Mutating a minibinder against YjcQ

The binder starts out covering the C-terminal end of YjcQ, a protein from Oscillospiraceae. This largely helical surface is rich in isoleucine and valine, with charged residues along its edges. The binder is a helical protein of 72 residues.

The target sequence, which may be one domain of the protein: MAKDDYFVLVYKLLRYLYRCLKENLPVSWEIIAPNTKDFPIGREYFTYLLSHLLADGYIEGIAEVRTIGGPVQFKETGGLAITPKGIAYLEENSIMKQVGEFLGPAGEIAHVVISKII

The starting binder: GEVLRRYRRMSREERREIIMVLSPIVYSGMSDEEARRELRELLRRELGSATEEAVEGLLEVVREARREIAAQ

A model of the two together, with the target as the first chain:
């Protein structure tokens, strides 16, 4: 598996959102952003990731803002969050389990990890 | 200091998470000055600010992690 594989990115994003939900932490768009250490991908691929997670029902609280010829963007409608369907996918799906075993501690986004110790 | 005390109180799994985040610094053999620069950049990127207390605290954790690895 590679760090820019779709299911690796899905796992990391859903883990982060679930952690934020359980620990009552605000979701940070500076952390879940393209061209970062945790999401080492371009804006178009990052947009694809969010669009499909939204369409699949794994995340909620955002809406796509589309323009002809312009980039797809997202606005918050109720605050970005993992859904119960997303939690079930993260916890039960065989691919998510394989990614989790592969990544181990690296599946935690650095912000959440560093915040525990600072 | 306090950061190192928190690290030592963490579970083994939690300490592994810290080490994985810090792994470019822990495994590189870089000097303390280079590590401070990298830790400062990490803290600014991840937390939005980097106090010298936090930088030095994480440096203590890096040193502890290096010792743990060397003792294997």
């Amino acid at each position: 598996m590679a760090k820019d594989d779709y299911f690796v990115l899905v796992y990391k994003l859903l883990r982060y959102l679930y952690r934020c939900l359980k620990e009552n932490l605000p979701v940070s768009w500076e952390i879940i952003a393209p061209n970062t250490k945790d999401f080492p991908i371009g804006r178009e691929y990052f947009t694809y990731l969010l669009s499909h997670l939204l369409a699949d029902g794994y995340i909620e609280g955002i809406a796509e803002v589309r323009t002809i010829g312009g980039p797809v963007q997202f606005k918050e409608t109720g605050g970005l969050a993992i859904t119960p369907k997303g939690i079930a996918y993260l916890e039960e799906n065989s691919i998510m389990k394989q990614v989790g075993e592969f990544l181990g501690p690296a599946g935690e986004i650095a912000h959440v990890v560093i915040s525990k110790i600072i | 200091g306090e950061v190192l005390r928190r690290y030592r109180r963490m579970s083994r799994e939690e300490r592994r998470e810290i080490i994985m985040v810090l792994s470019p610094i822990v495994y590189s053999g870089m000097s303390d000055e280079e590590a401070r620069r990298e830790l400062r950049e990490l803290l600014r990127r991840e937390l939005g600010s980097a106090t010298e207390e936090a930088v030095e605290g994480l440096l203590e954790v890096v040193r502890e992690a290096r010792r743990e690895i060397a003792a294997q």

Every structure and every effect on binding described here is a computational prediction, not a measurement. Each mutant is made from the best design so far, the incumbent, and compared with it.

1. Problem: Binder I18, in helix 2, packs against target V113 and I117. What does I18F do? Solution: The mutant ranks worse, and the starting design stays. No reliable bound structure emerges, so its contacts are unknown. Phenylalanine is hydrophobic too, but its broad, rigid ring may not fit a space that suits isoleucine.

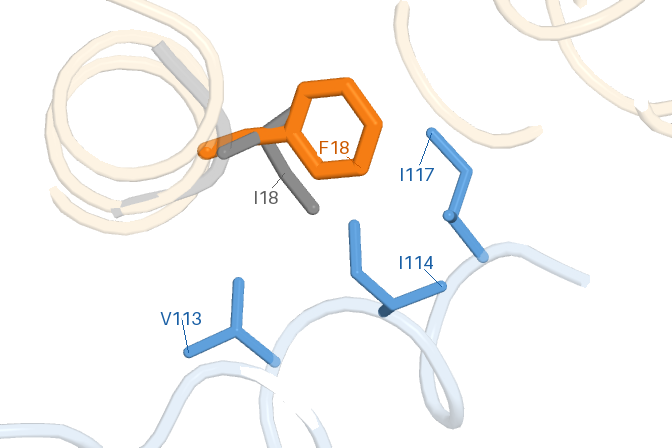
I18F beside target V113, I114 and I117, with the old side chain in gray, the new one in orange and target residues in blue. These views use one predicted model apiece and draw its polar contacts as dashes; a bond that most other predictions lack is treated as absent in the text.

2. Problem: Binder E17, in helix 2, touches target P105, E108 and V113. It forms a salt bridge with target K116, but also sits near the like charge of E108. How does E17W fare? Solution: Predicted affinity increases greatly, and this mutant becomes the incumbent. The tryptophan packs against target S28, I31 and V113. Binder E13 now reaches target P26, while binder R16 lies against target L25 and hydrogen-bonds to the backbone of target E23. Burying a large ring and removing a repulsion probably outweigh the lost salt bridge.

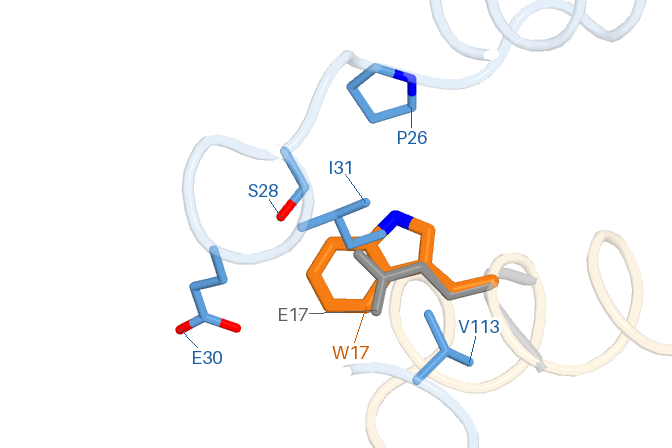
E17W with target P26, S28, E30, I31 and V113.

3. Problem: Binder L42, in helix 3, rests against target I114. What happens with L42F? Solution: The mutation is strongly disfavored by the calculation and is dropped. The binder can no longer be placed with confidence. The ring may crowd I114 or disturb the packing between the binder's own helices.

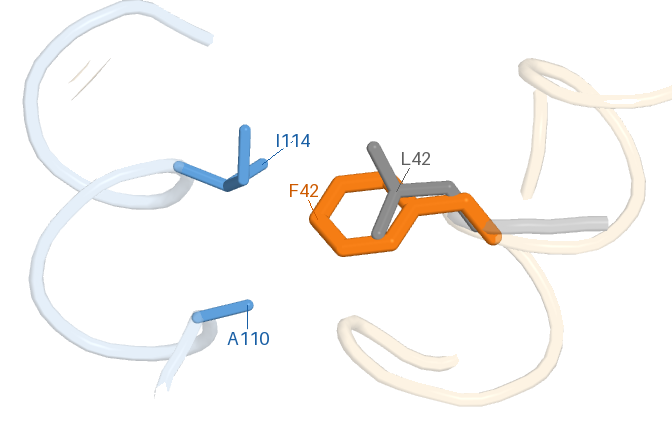
L42F near target A110 and I114.

4. Problem: Binder E14, in helix 2, only grazes target K116. What comes of E14D, which keeps the charge on a shorter side chain? Solution: The mutant is predicted to bind far worse, with no dependable pose, and E14 stays. So faint a contact does not explain the loss, though aspartate's lower preference for helices could contribute.

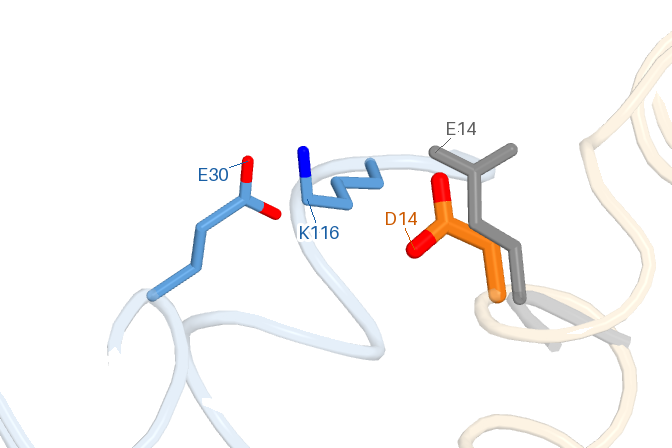
E14D near target E30 and K116.

5. Problem: Binder W17 lies against target S28, I31 and V113. How does W17L compare? Solution: It ranks far worse and yields no convincing complex, so tryptophan is retained. Hydrophobicity alone seems insufficient here. Leucine, like the original glutamate, lacks the broad surface that probably lets tryptophan bridge separate parts of the target.

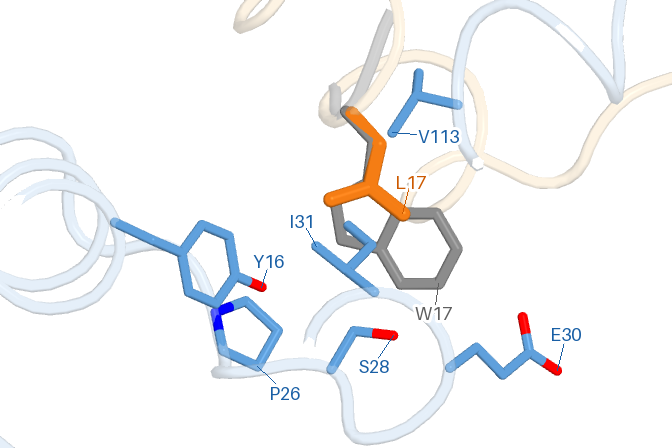
W17L among target Y16, P26, S28, I31 and V113.

6. Problem: Binder E46, in helix 3, packs on target A110 and H111 and makes backbone-mediated hydrogen bonds with target K37 and H111. It is also close to the like charge of target D38. What is the effect of E46R? Solution: The change is computed to be very unfavorable and is discarded, with the binding mode left uncertain. Although arginine could pair with D38, it cannot accept a hydrogen bond from the H111 backbone as glutamate can. That bond may matter more than the nearby repulsion.

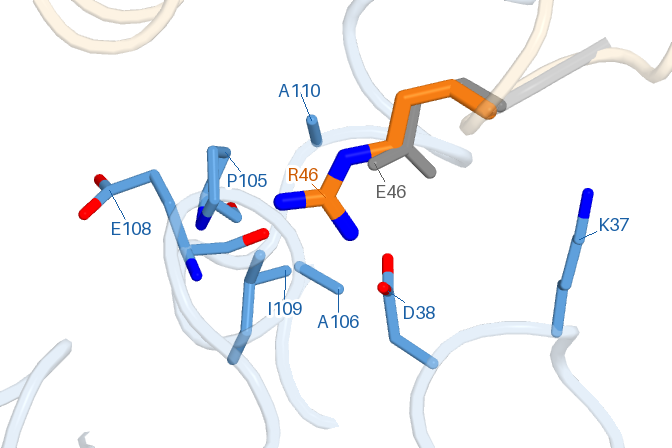
E46R with target K37, D38, A106 and A110.

7. Problem: Binder M20, in helix 2, packs against target Y16 and R19, and its backbone hydrogen-bonds to that arginine. What does M20P do? Solution: Predicted affinity decreases sharply, no trustworthy pose is found, and the incumbent stands. Proline lacks the amide hydrogen that a helix needs, so it probably distorts a stretch that carries much of the interface.

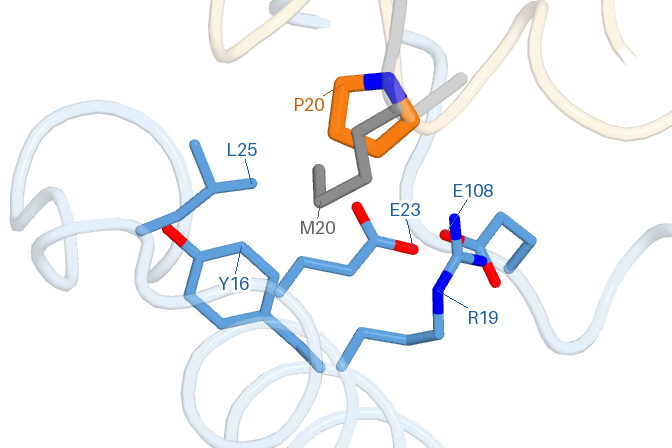
M20P with target Y16, R19, E23 and L25.

8. Problem: Binder R6, in helix 1, packs on target I117 and hydrogen-bonds to the backbone of target I117 and I118. How does the charge reversal R6E fare? Solution: The mutant is predicted to bind much worse and is set aside, its placement unresolved. Arginine can donate hydrogen bonds to the exposed backbone oxygens at the end of the target chain. Glutamate cannot, and may be repelled there.

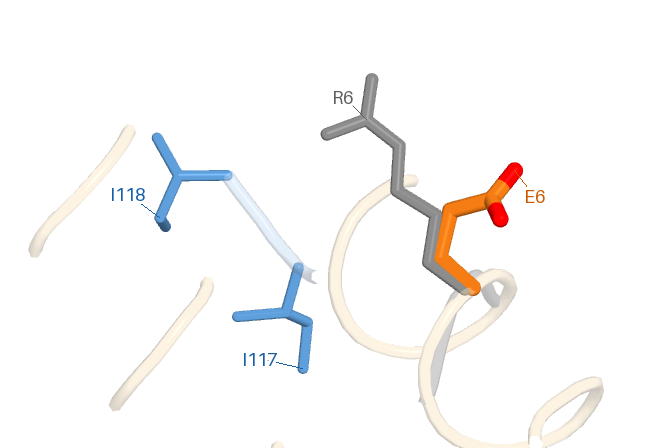
R6E beside target I117 and I118.

9. Problem: Binder E14 has only its glancing contact with target K116. What follows from E14R? Solution: The calculation strongly disfavors it and gives no credible complex, so E14 remains. Repulsion from K116 is possible, but aspartate kept the negative charge and also ranked far worse. The contacts leave this preference for glutamate unexplained.

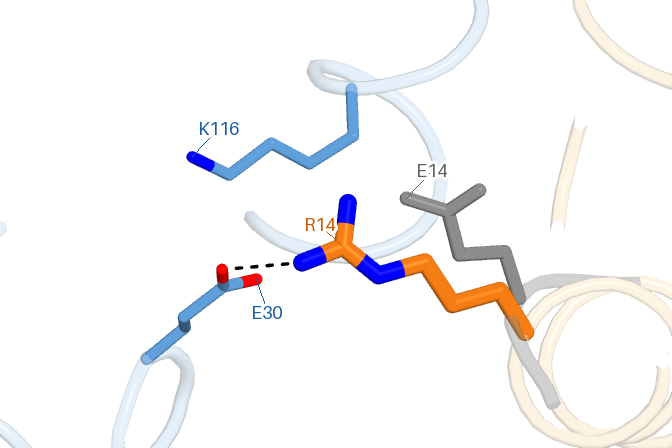
E14R near target E30 and K116.

10. Problem: Binder V3, in helix 1, touches target I117 and I118. In helix 3, binder L43 touches target I118, and binder L47 touches target I114 and I118. What do V3A, L43R and L47Q do together? Solution: The triple mutant ranks far worse, lacks a well-defined pose and is not kept. Shrinking one side chain and making two others polar probably strips the hydrophobic cover from I118, though no single mutation can be assigned the blame.

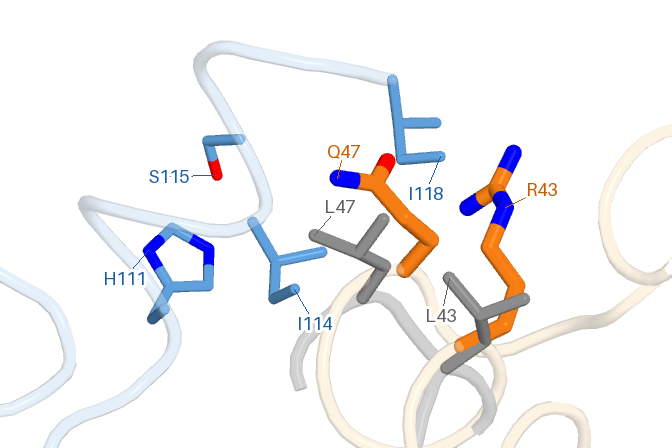
L47Q and L43R with target H111, I114, S115 and I118.

11. Problem: Binder R6 both packs on target I117 and bonds to the backbone of the target's last two residues. What about R6I? Solution: This is computed to be highly unfavorable, with no secure placement, and arginine stays. Isoleucine could offer packing, but like glutamate it has no side-chain donor. Both results suggest that the hydrogen bonds are what count here.

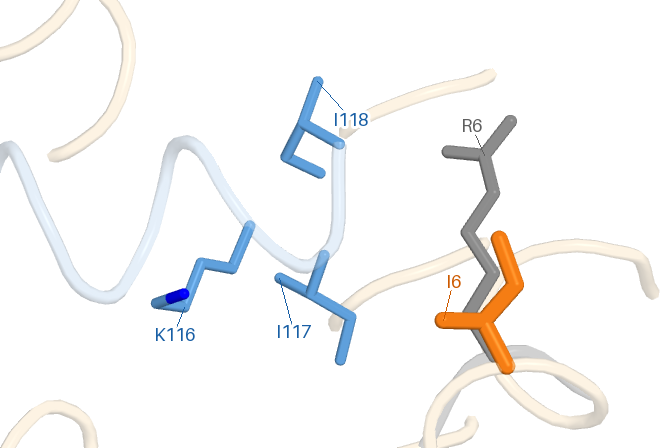
R6I with target K116, I117 and I118.

12. Problem: Binder V21, in helix 2, nestles against target A110, V113 and I114. How does V21F turn out? Solution: Predicted affinity decreases steeply, the pose is in doubt, and valine is kept. The helices probably approach too closely here for a ring, which would push them apart.

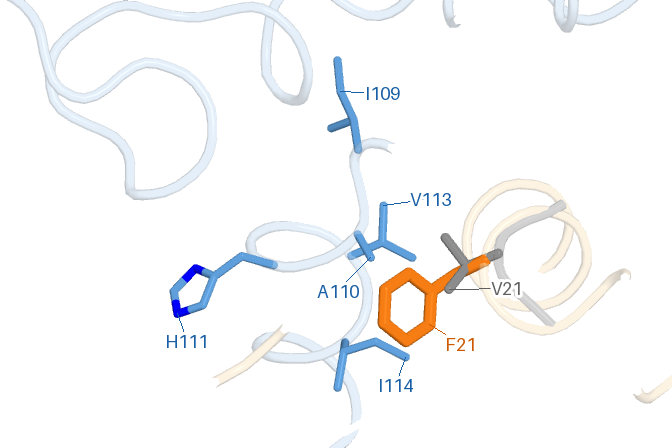
V21F against target A110, V113 and I114.

13. Problem: Binder M20 contacts target Y16 and R19, with a backbone hydrogen bond to R19. What is the result of M20I? Solution: The mutant is predicted to bind better and becomes the incumbent. I20 packs on target R19 and E23, without the backbone bond. Binder R16 trades its bond to the backbone of target E23 for a salt bridge with that residue, and binder E13 gains target L25. Binder W17 gains target R19 and loses target I31, while binder S23 loses a hydrogen bond to target R19. A compact side chain that, unlike proline, preserves the helix may let this edge settle more snugly.

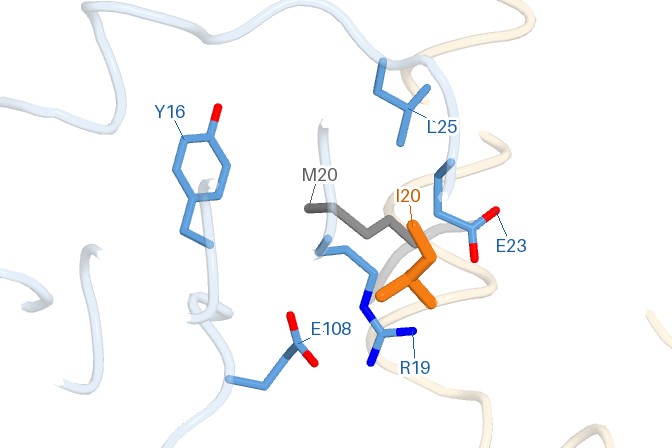
M20I with target Y16, R19, E23 and L25.

14. Problem: Binder L58, in helix 4, packs on target I118. What does L58M do? Solution: It ranks about the same, so the incumbent keeps leucine. Methionine touches both target I117 and I118. Binder V3 picks up target I118 and the backbone of binder R45 bonds to target K37, but binder L42 loses target I114. A flexible hydrophobic side chain of similar size appears to do the same job.

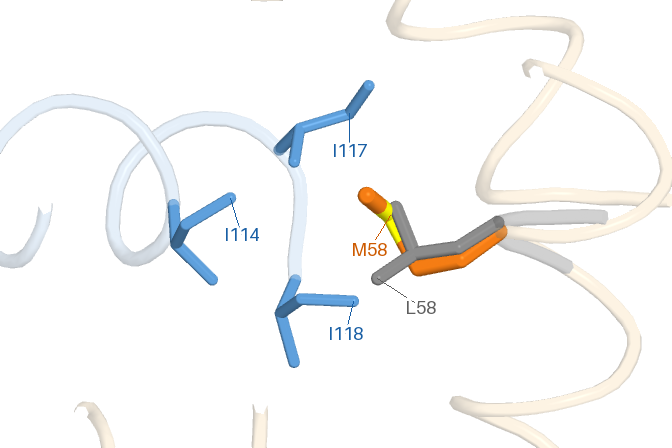
L58M with target I114, I117 and I118.

15. Problem: Binder E13, in helix 2, lies against target L25 and P26. How does E13L fare? Solution: The mutation is heavily disfavored by the calculation and is not carried forward. Leucine still packs on L25 and P26. Binder W17 gains target C20 and binder L47 gains target S115, while binder I20 loses target E23. These shifts hardly explain so large a drop, though the position may prefer a polar tip that can face water.

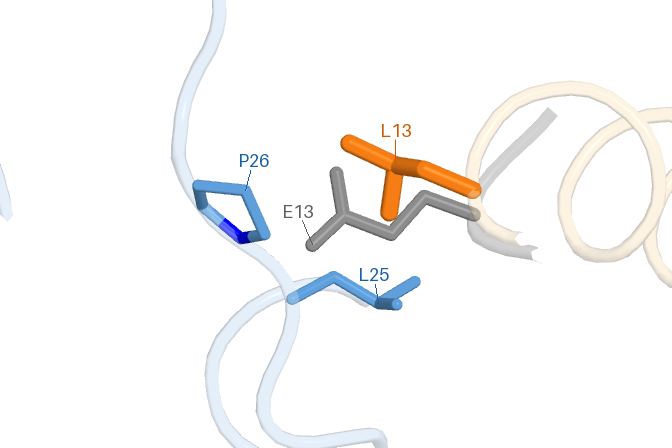
E13L beside target L25 and P26.

16. Problem: Binder E13 touches target L25 and P26, binder R16 packs on target L25 and forms a salt bridge with target E23, and binder L43 touches target I118. What do E13Q, R16K and L43I do together? Solution: Predicted affinity increases, and all three pass into the new incumbent. Q13 keeps the glutamate's contacts. K16 keeps those of the arginine, and also packs on E23 and hydrogen-bonds to its backbone. I43 has no consistent contact with the target. Binder L47 gains target S115 and binder L58 gains target I117, while binder L42 loses target I114. A closer fit around E23 may help, but the three contributions cannot be separated.

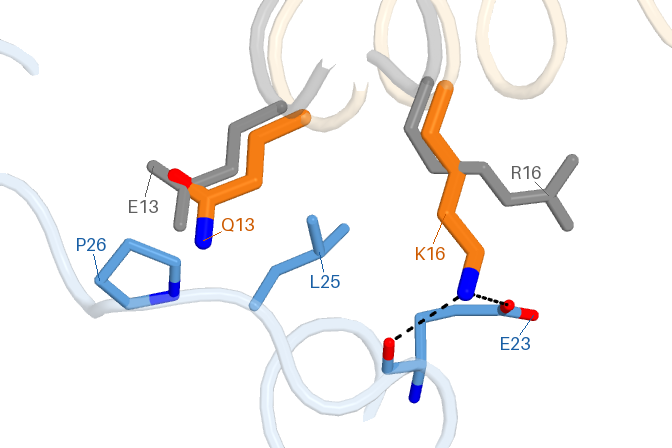
R16K and E13Q with target E23, L25 and P26.

17. Problem: Binder L58 now packs on target I117 and I118. What comes of L58Y? Solution: The mutant is predicted to bind far worse, no reliable complex forms in the model, and leucine stays. Since methionine was tolerated, the likely trouble is tyrosine's rigid bulk, or its hydroxyl in nonpolar surroundings.

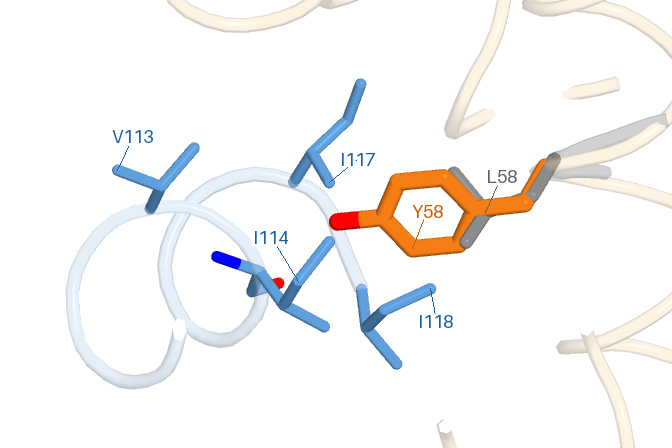
L58Y with target V113, I114, I117 and I118.

18. Problem: Binder R45, in helix 3, packs on target A106, and its backbone hydrogen-bonds to target K37. What is the effect of R45M? Solution: It ranks much worse, with an uncertain pose, and the incumbent is unchanged. Methionine could in principle preserve both interactions, so the contacts do not account for the result.

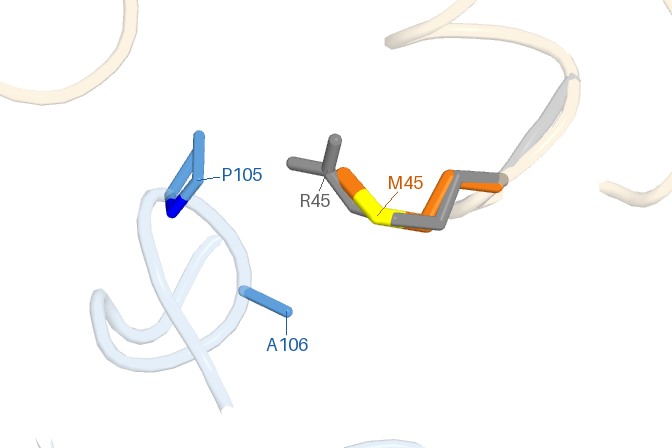
R45M near target P105 and A106.

The best design is mutant 16, which carries E13Q, R16K, E17W, M20I and L43I. It is predicted to bind far better than the starting binder, and its modelled interface is a confident one.

Its sequence: GEVLRRYRRMSRQERKWIIIVLSPIVYSGMSDEEARRELRELIRRELGSATEEAVEGLLEVVREARREIAAQ

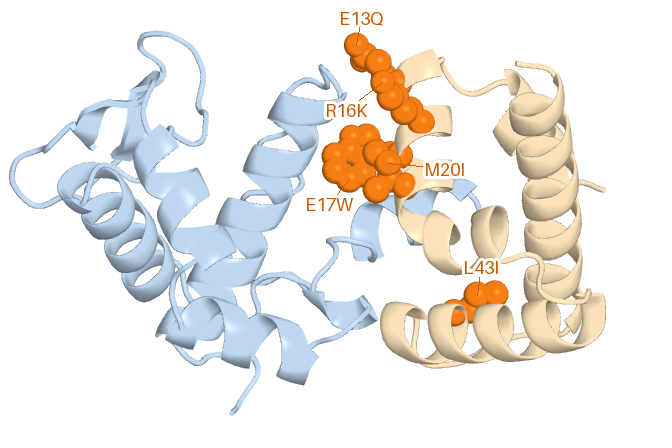
The final complex, with the target in pale blue, the binder in pale orange and the side chains that differ from the start as orange spheres.

The predictions favor a binder that covers the target's hydrophobic end with modestly sized nonpolar side chains. Binder I18 and V21 fit against target V113 and its neighbors, while binder V3, Y7, M10, L47, A54 and L58 between them cover target I114, I117 and I118. Methionine also serves at binder position 58. A large ring is favored at binder position 17, where tryptophan gives the biggest predicted gain and finally rests on target Y16, R19, L25 and V113. Beside it, isoleucine suits binder position 20, ending up against target R19 and E108.

Around this center, the predictions favor specific polar side chains: binder R6 for the backbone of target I117 and I118, binder E46 for the backbone of target H111, a positive charge at binder position 16 for target E23, and glutamine or glutamate at binder position 13. Binder E14 and R45 are also best kept, for unclear reasons. The calculation disfavors aromatic rings at binder positions 18, 21, 42 and 58, proline at 20, leucine at 13 or 17, and wholesale loss of the hydrophobic cover over target I118.